The target is a bacterial acylphosphatase, a small enzyme that hydrolyses acyl phosphates. The site in question is a patch of loops bordered by a helix and a few strand residues, and the binder is an antibody Fv.

Target sequence: MKEYEIKVCGRVQGVWFRKFTKEKAKETGIKGWVKNLPDGNVLVIAQAEKTDLDTFIDYLKVGPPMARVDKIFTSENNVLSDFDNFSIKY

Starting Fv: VH: EVQLVESGGGLVQPGGSLRLSCAASGYTLINDIVNWVRQAPGKGLEWVGDILFLLGFTNYNQNFKDRFTISRDKSKNTAYLQMNSLRAEDTAVYYCARQSLNPNDEIILGYWGQGTLVTVSS VL: DIQMTQSPSSLSASVGDRVTITCRASESVSVGGRNFLNWFQQKPGKAPKLLIYSASKLHSGVPSRFSGSGSGTDFTLTISSLQPEDFATYYCHQYKDDTHAFGQGTKVEIK

Predicted complex (target, then binder):
């Protein structure tokens, strides 16, 4: 069980990216949340086994049809948060 | 030229149901977001919700979320607005409008249909 | 939800006048240098027509007397020299966070 902080950079707001992220989290068993950042990027906190996290990140690299994902930055958090679902934060 | 045509409006009693259609001609909606926007007589514009045509993802104005459902049929190039438990205040012209997902196009809600009138009356 | 408030609700002006309509959002609709703000014109019995997108960009076929400005929470539509065909209701519109809201509208009447 690991927890990642993932920053998704590019044209990723106004393109349904957070709904796409939540759906893929559901499909891959990811807990955590996603939010839009003031700089135009998207932040994801994702908790799961490493193999599920790797699959989830591969989905984020593609994104929904209207998104352009330029870069993804991932760091592992040292402490696991207590999540029971995956949600969109505003 | 792209044309959006709404249909299915008419007179309905309170508590009734009605399904509106938004069909596109001269263009496929597969790479579009289709929006529903309504306007009560003498009132302003009110966003109802939308659908990402390819994936079927929907967003709703919270005021309609429990009574209205947006869907689409890819084979008919058509989006739908299902309205249930209709009230007098739902009387309005209902428009569909589209946003292209072309990455070179910043325009949203640039193309509108002519609207279809829904009247909810005893 | 982001509320959009227009001012004024209505106005009367003469042909040739400079007209200014303002729109205020309850929170910023500007993110990463993008403005999620449009302006629409609607004439009686017709569907709305897009005038300005991204706060300041003129839609194709819209006369250059229309201009938009602003960022953050405060936006302005300007008609530099009002024409008889500009009698209409004008709406600002935001679509930040993939949800939409319109201002209540500003009715422009020709004196």
């Amino acid at each position: 069980m690991k927890e990642y902080e993932i920053k998704v950079c590019g044209r990723v707001q106004g393109v349904w990216f957070r709904k796409f992220t939540k759906e893929k989290a559901k499909e891959t068993g990811i807990k955590g949340w996603v939010k839009n950042l003031p700089d135009g990027n998207v932040l994801v906190i994702a908790q799961a086994e490493k193999t599920d996290l790797d699959t989830f990140i591969d989905y984020l690299k593609v994104g929904p049809p209207m998104a352009r994902v330029d870069k993804i930055f991932t760091s592992e958090n040292n402490v696991l948060s207590d999540f029971d679902n995956f949600s969109i934060k505003y | 030229e792209v044309q959006l045509v709404e249909s299915g409006g008419g007179l309905v009693q309170p508590g009734g149901s009605l399904r509106l259609s938004c069909a596109a001609s001269g263009y496929t909606l597969i790479n579009d977001i289709v929006n529903w926007v309504r306007q009560a007589p003498g009132k302003g514009l009110e966003w109802v919700g939308d659908i990402l045509f390819l994936l079927g993802f929907t967003n709703y104005n919270q005021n309609f979320k429990d009574r209205f459902t947006i869907s689409r049929d890819k084979s008919k190039n058509t989006a739908y607005l299902q309205m249930n438990s209709l009230r007098a205040e739902d009387t309005a012209v209902y428009y569909c409008a589209r946003q292209s997902l072309n990455p070179n196009d910043e325009i949203i809600l640039g193309y509108w249909g002519q609207g279809t009138l829904v009247t909810v009356s005893s | 939800d982001i509320q959009m408030t227009q001012s004024p609700s209505s106005l009367s002006a003469s042909v040739g006048d400079r007209v200014t309509i303002t729109c205020r959002a309850s929170e910023s609709v500007s993110v990463g240098g993008r403005n999620f703000l449009n302006w629409f014109q609607q004439k009686p019995g017709k569907a709305p027509k897009l005038l300005i997108y991204s706060a300041s960009k003129l839609h194709s076929g819209v006369p250059s007397r229309f201009s938009g400005s602003g960022s953050g929470t405060d936006f302005t539509l300007t008609i530099s020299s009002l024409q008889p065909e500009d009698f209409a209701t004008y709406y600002c519109h935001q679509y930040k966070d993939d949800t939409h809201a319109f201002g209540q509208g500003t009715k422009v009447e020709i004196k």

Binder residues are marked HC for the heavy chain or LC for the light chain, and are numbered sequentially along each chain. Residues with no chain label belong to the target. Its site includes a loop from V12 to W16, the helix residues R18, K19, F20 and E23, the strand residue R11, the stretch from L37 to G40, and a loop carrying P64, P65 and M66.

All structures and binding outcomes here come from a prediction model, and none has been measured. Each mutant is made from the best design so far and compared with it.

Is binding gained or reduced with HC D105G?

Prediction: Gained, by a large margin. The aspartate in CDR-H3 only grazes R11, whereas the glycine forms a backbone hydrogen bond to it. Other contacts shift too. HC I107 settles against R11 and M66, HC L55 meets F20, and LC R34 no longer holds its positive charge close to that of R11. Backbone hydrogen bonds from HC P103 to R11 and from LC D97 to R18 are lost.

An aspartate near an arginine might seem ideal, but this one forms no salt bridge, and removing it probably lets the loop sit better. The substitution is carried forward.

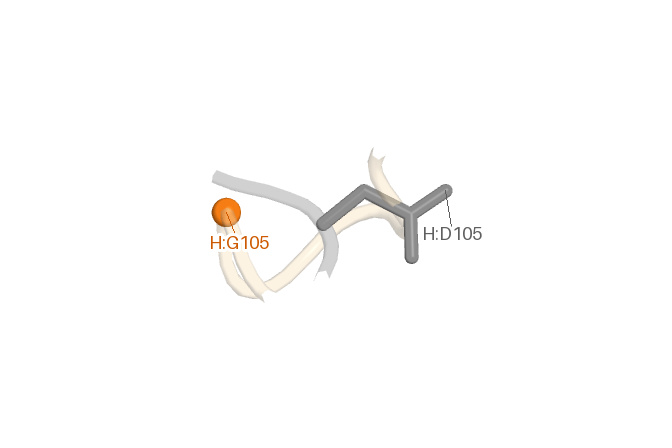
HC D105G with the old binder laid onto the new pose, showing the old side chain in gray and the new residue in orange, with no target residue (blue in close-ups) near enough to be drawn. Here and below, any dashes link polar atoms that lie close in one sampled model; the text goes by what most predictions agree on, which may be fewer bonds.

Does HC N59S weaken binding?

Prediction: No, binding looks unaffected. The asparagine in CDR-H2 rests against W16, and so does the serine. Both are small and polar, and the shorter one seems sufficient at this edge of the tryptophan. With no clear advantage to serine, HC N59 stays.

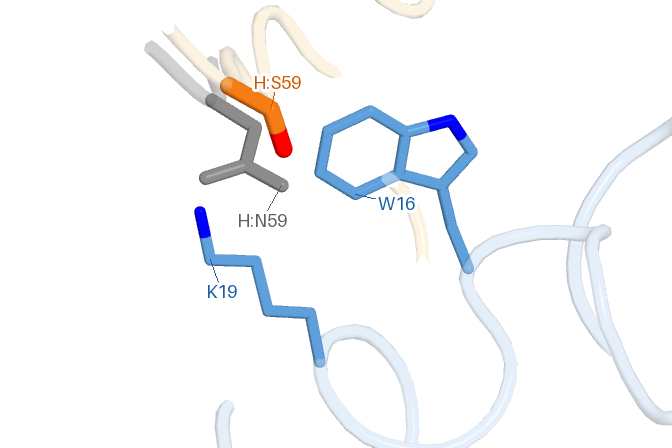
HC N59S, shown with target W16 and K19.

Would LC V31F be a gain or a loss for binding to the target?

Prediction: A loss, and a large one. The valine in CDR-L1 lies against P38, while the phenylalanine spreads across Q13, N36, L37 and P38. Elsewhere, HC I107 picks up V15, LC D97 reaches Y90, and LC D98 hydrogen-bonds to the W16 backbone. But R11 loses its hydrogen bond with HC G105 and its packing with both HC I107 and LC R34.

The bulky ring appears to shift the Fv away from R11, and the new contacts do not make up for it. The valine is kept.

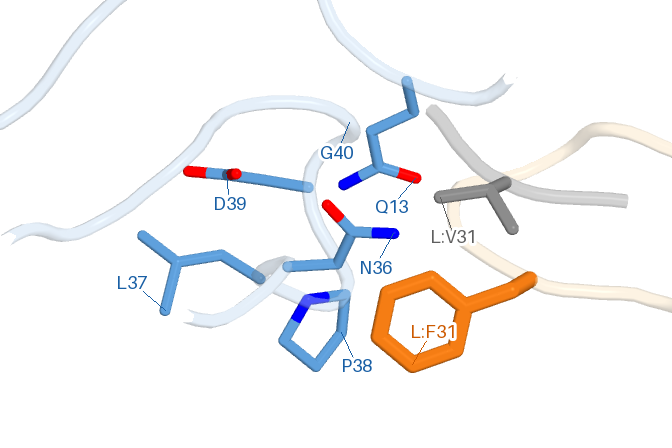
LC V31F, shown with target Q13 and the stretch from N36 to G40.

Is binding gained or reduced with HC N59F?

Prediction: Reduced. The phenylalanine keeps the asparagine's contact with W16 and adds one with K19, and LC D98 gains packing and a hydrogen bond at W16. However, nearby HC F57 loses touch with F20. Since serine is tolerated here, the likely problem is size: a second ring may crowd HC F57 out of its place on the helix. The mutant is set aside.

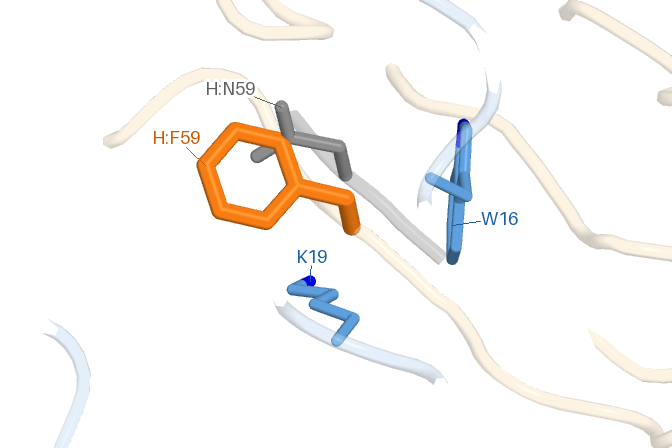
HC N59F, shown with target W16 and K19.

Does HC D32F weaken binding?

Prediction: Yes, it does, severely. The aspartate in CDR-H1 has no stable contact with the target, yet with phenylalanine in its place the model cannot position the binder with confidence. Contacts therefore cannot explain the result. The aspartate may help shape the binding loops in a way a large hydrophobic ring cannot, and it is retained.

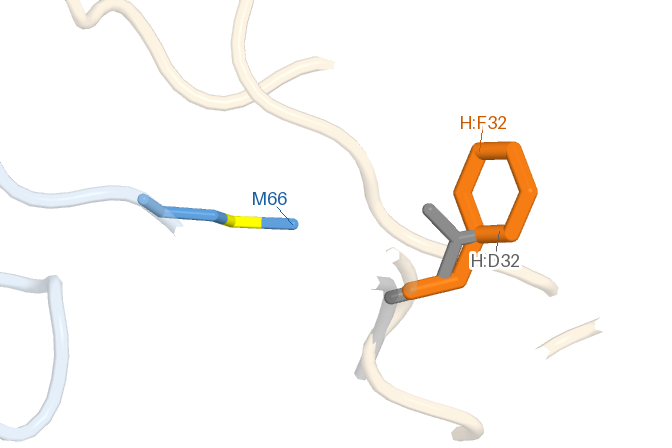
HC D32F laid onto the earlier design's pose, shown with target M66.

Would HC Q99D be a gain or a loss for binding to the target?

Prediction: A heavy loss. Glutamine and aspartate both just brush M66 from the base of CDR-H3. HC N59 gains a hydrogen bond to K19, while HC I107 loses its packing against R11. These changes are modest for so large a drop. A shorter, charged side chain may be poorly accommodated here and unsettle the loop that faces R11. The glutamine stays.

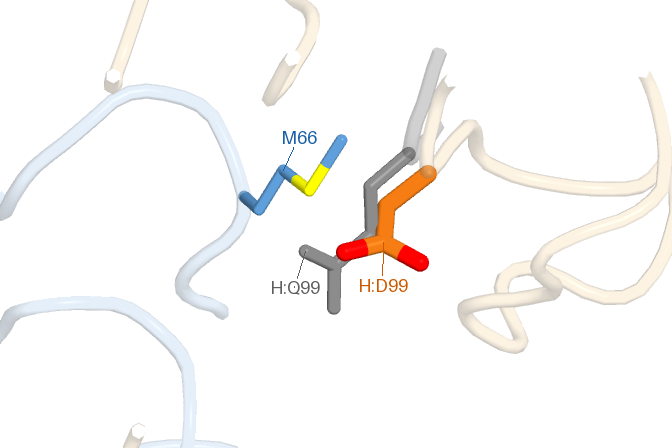
HC Q99D, shown with target M66.

Is binding gained or reduced with LC Y95W?

Prediction: Gained. The tyrosine in CDR-L3 makes no consistent contact with the target, but the tryptophan reaches G14. Glycine has no side chain, so it leaves the backbone open to a broad, flat ring, and the larger indole plausibly fills space that tyrosine leaves empty. HC N59 also gains a hydrogen bond to K19, though HC L55 slips off F20. The best design so far now carries HC D105G + LC Y95W.

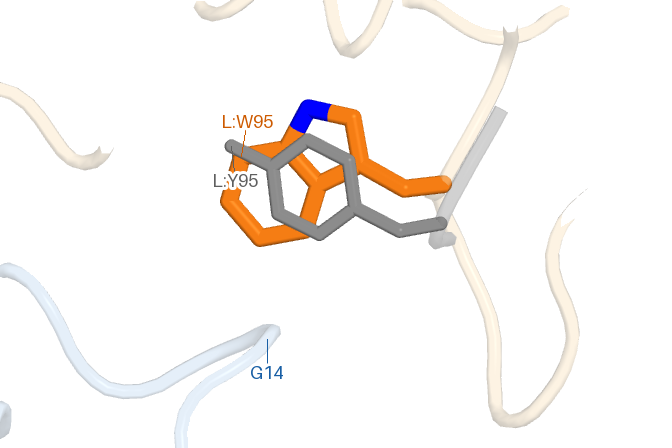
LC Y95W, shown with target G14.

Does HC F57D weaken binding?

Prediction: Yes, it does. The phenylalanine in CDR-H2 nestles among W16, K19, F20 and E23. Aspartate keeps only the W16 contact and brings its negative charge close to that of E23. Lost packing and charge repulsion probably both contribute, although this mutant cannot separate them. The phenylalanine remains.

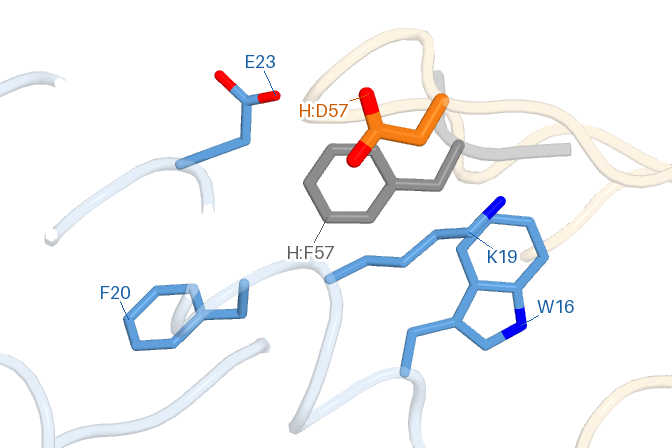
HC F57D, shown with target W16, K19, F20 and E23.

Would HC S100T be a gain or a loss for binding to the target?

Prediction: Neither one. The serine in CDR-H3 only skims M66, and threonine does the same. Its extra methyl group seems to find nothing useful to touch and nothing to collide with, so the serine is left in place.

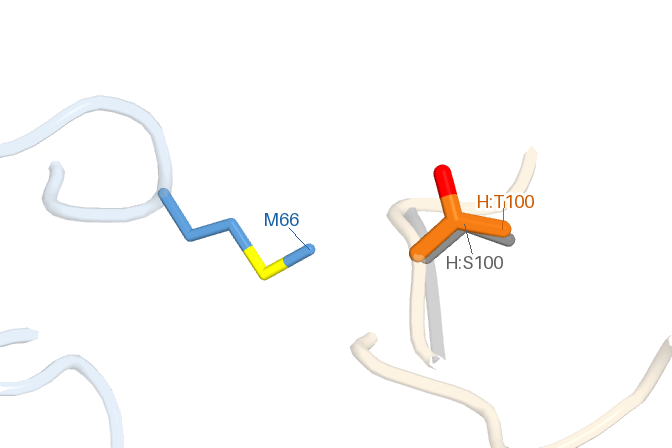
HC S100T, shown with target M66.

Is binding gained or reduced with HC L101P?

Prediction: Reduced. In the best design so far, this CDR-H3 leucine lightly touches R11 and M66. Proline sits more firmly against M66 but no longer reaches R11. It also restricts the backbone and removes an amide hydrogen, so the cost may lie in the shape of the loop more than in any one contact. The leucine is kept.

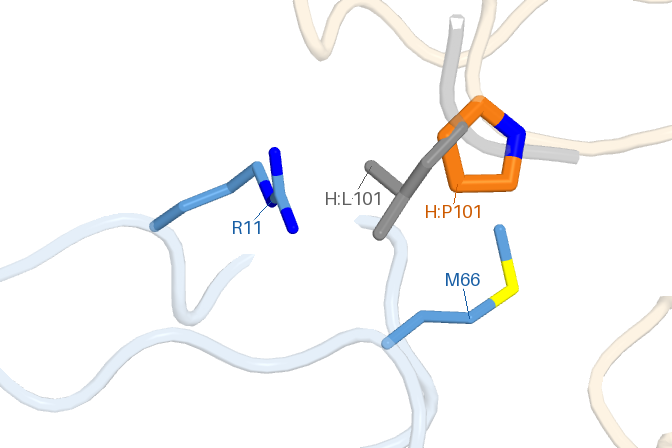
HC L101P, shown with target R11 and M66.

Does HC S100Q weaken binding?

Prediction: No, binding looks unaffected. Glutamine is considerably longer than serine, yet it has the same glancing contact with M66. Taken with the threonine result, this suggests a position with room for various neutral polar side chains and little to gain from them. HC S100 again stays.

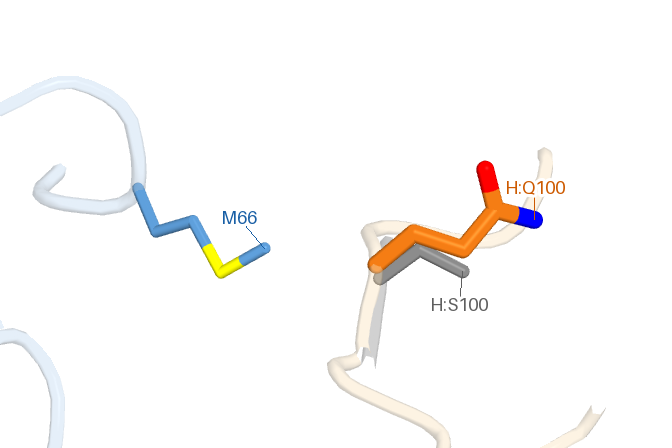
HC S100Q, shown with target M66.

Would HC G105R be a gain or a loss for binding to the target?

Prediction: Neither one. Arginine makes the same backbone hydrogen bond to R11 as glycine does, and its long, positive side chain brings no evident penalty. That sharpens the reading of HC D105G: the benefit probably comes from removing the aspartate, since glycine's small size and flexibility appear dispensable. The glycine is retained.

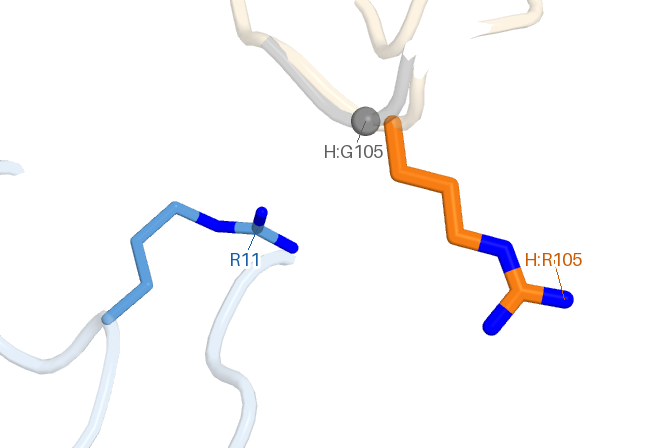
HC G105R, shown with target R11.

Is binding gained or reduced with HC F57W?

Prediction: Neither; it's essentially unchanged. Tryptophan covers the same residues as phenylalanine: W16, K19, F20 and E23. HC L52 gains a contact with P65, while K19 loses its hydrogen bonds to the HC T58 backbone and to HC N59. Either aromatic ring seems to suit this patch, with the gains and losses of the larger one perhaps cancelling. HC F57 stays.

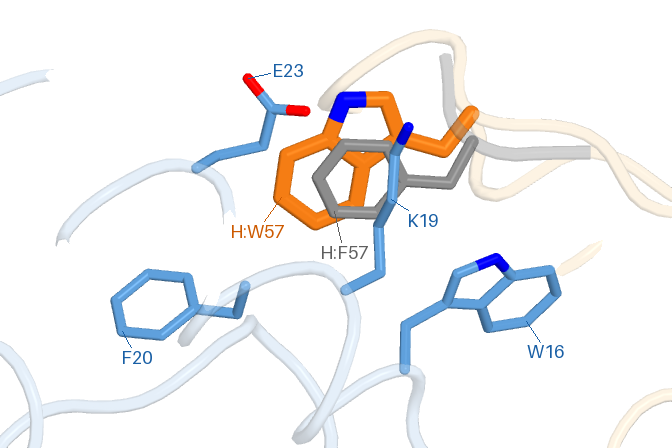
HC F57W, shown with target W16, K19, F20 and E23.

Does HC I33A weaken binding?

Prediction: No, it strengthens it. The isoleucine in CDR-H1 presses against both W16 and M66, and alanine keeps only W16. The contacts alone do not explain why touching less should help. One possibility is that the branched side chain is too bulky between these two large residues, and a methyl group lets the surfaces fit more comfortably. HC I33A joins the best design so far.

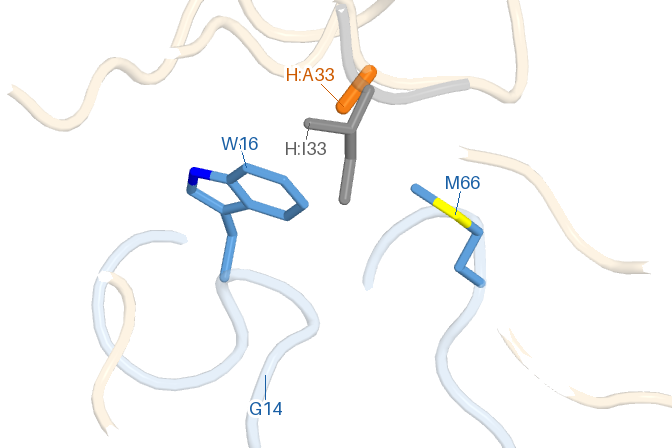
HC I33A, shown with target G14, W16 and M66.

Would LC V31E be a gain or a loss for binding to the target?

Prediction: A loss. The valine now makes only light contact with Q13 and the stretch from L37 to G40. Glutamate hydrogen-bonds to Q13 and leans on P38, and LC D98 gains a hydrogen bond to Y90. These additions do not account for the decline. The carboxylate may be costly to strip of water, or unwelcome near D39. As phenylalanine also fares poorly, a compact side chain seems to fit best, and the valine stays.

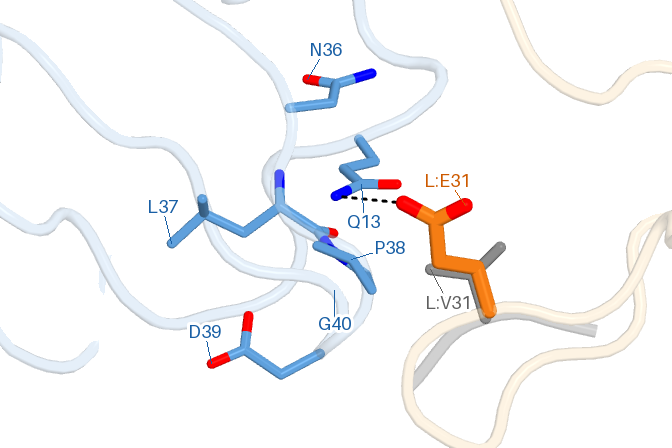
LC V31E, shown with target Q13 and the stretch from N36 to G40.

The best design overall is HC I33A + HC D105G + LC Y95W. It is predicted to bind far better than the starting Fv, and its interface is modelled with confidence.

Final Fv: VH: EVQLVESGGGLVQPGGSLRLSCAASGYTLINDAVNWVRQAPGKGLEWVGDILFLLGFTNYNQNFKDRFTISRDKSKNTAYLQMNSLRAEDTAVYYCARQSLNPNGEIILGYWGQGTLVTVSS VL: DIQMTQSPSSLSASVGDRVTITCRASESVSVGGRNFLNWFQQKPGKAPKLLIYSASKLHSGVPSRFSGSGSGTDFTLTISSLQPEDFATYYCHQWKDDTHAFGQGTKVEIK

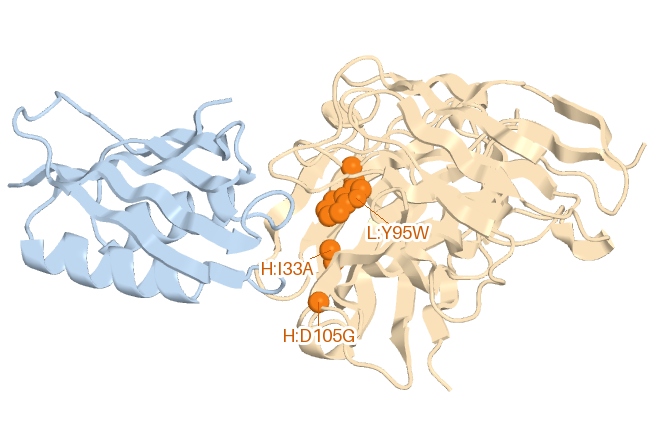
The whole final complex, with the target in pale blue, the binder in pale orange and the side chains that differ from the start as orange spheres.

What does this target want from a binder?

The predictions favor a close fit around W16, which is met by HC A33, HC D50, HC L52 and HC F57. Position HC 57 does best with an aromatic ring that also spans K19, F20 and E23. Alanine is preferred to isoleucine at HC 33, and a small polar residue to phenylalanine at HC 59. On the light chain, tryptophan at LC 95 is favored for reaching G14.

The other anchor is R11, held by the HC G105 backbone, HC I107 and LC R34, while HC L101 and HC I107 cover M66. Glycine or arginine serves at HC 105, and serine, threonine or glutamine at HC 100. Hydrogen bonds from HC T58 and HC N59 to K19 and a salt bridge from LC D98 to R18 add polar support in the final model.

The predictions argue against aspartate at HC 57, HC 99 and HC 105, proline at HC 101, phenylalanine at HC 32, and phenylalanine or glutamate at LC 31. They favor side chains that fit the available space and preserve the contacts around W16 and R11 over those that simply touch more of the target.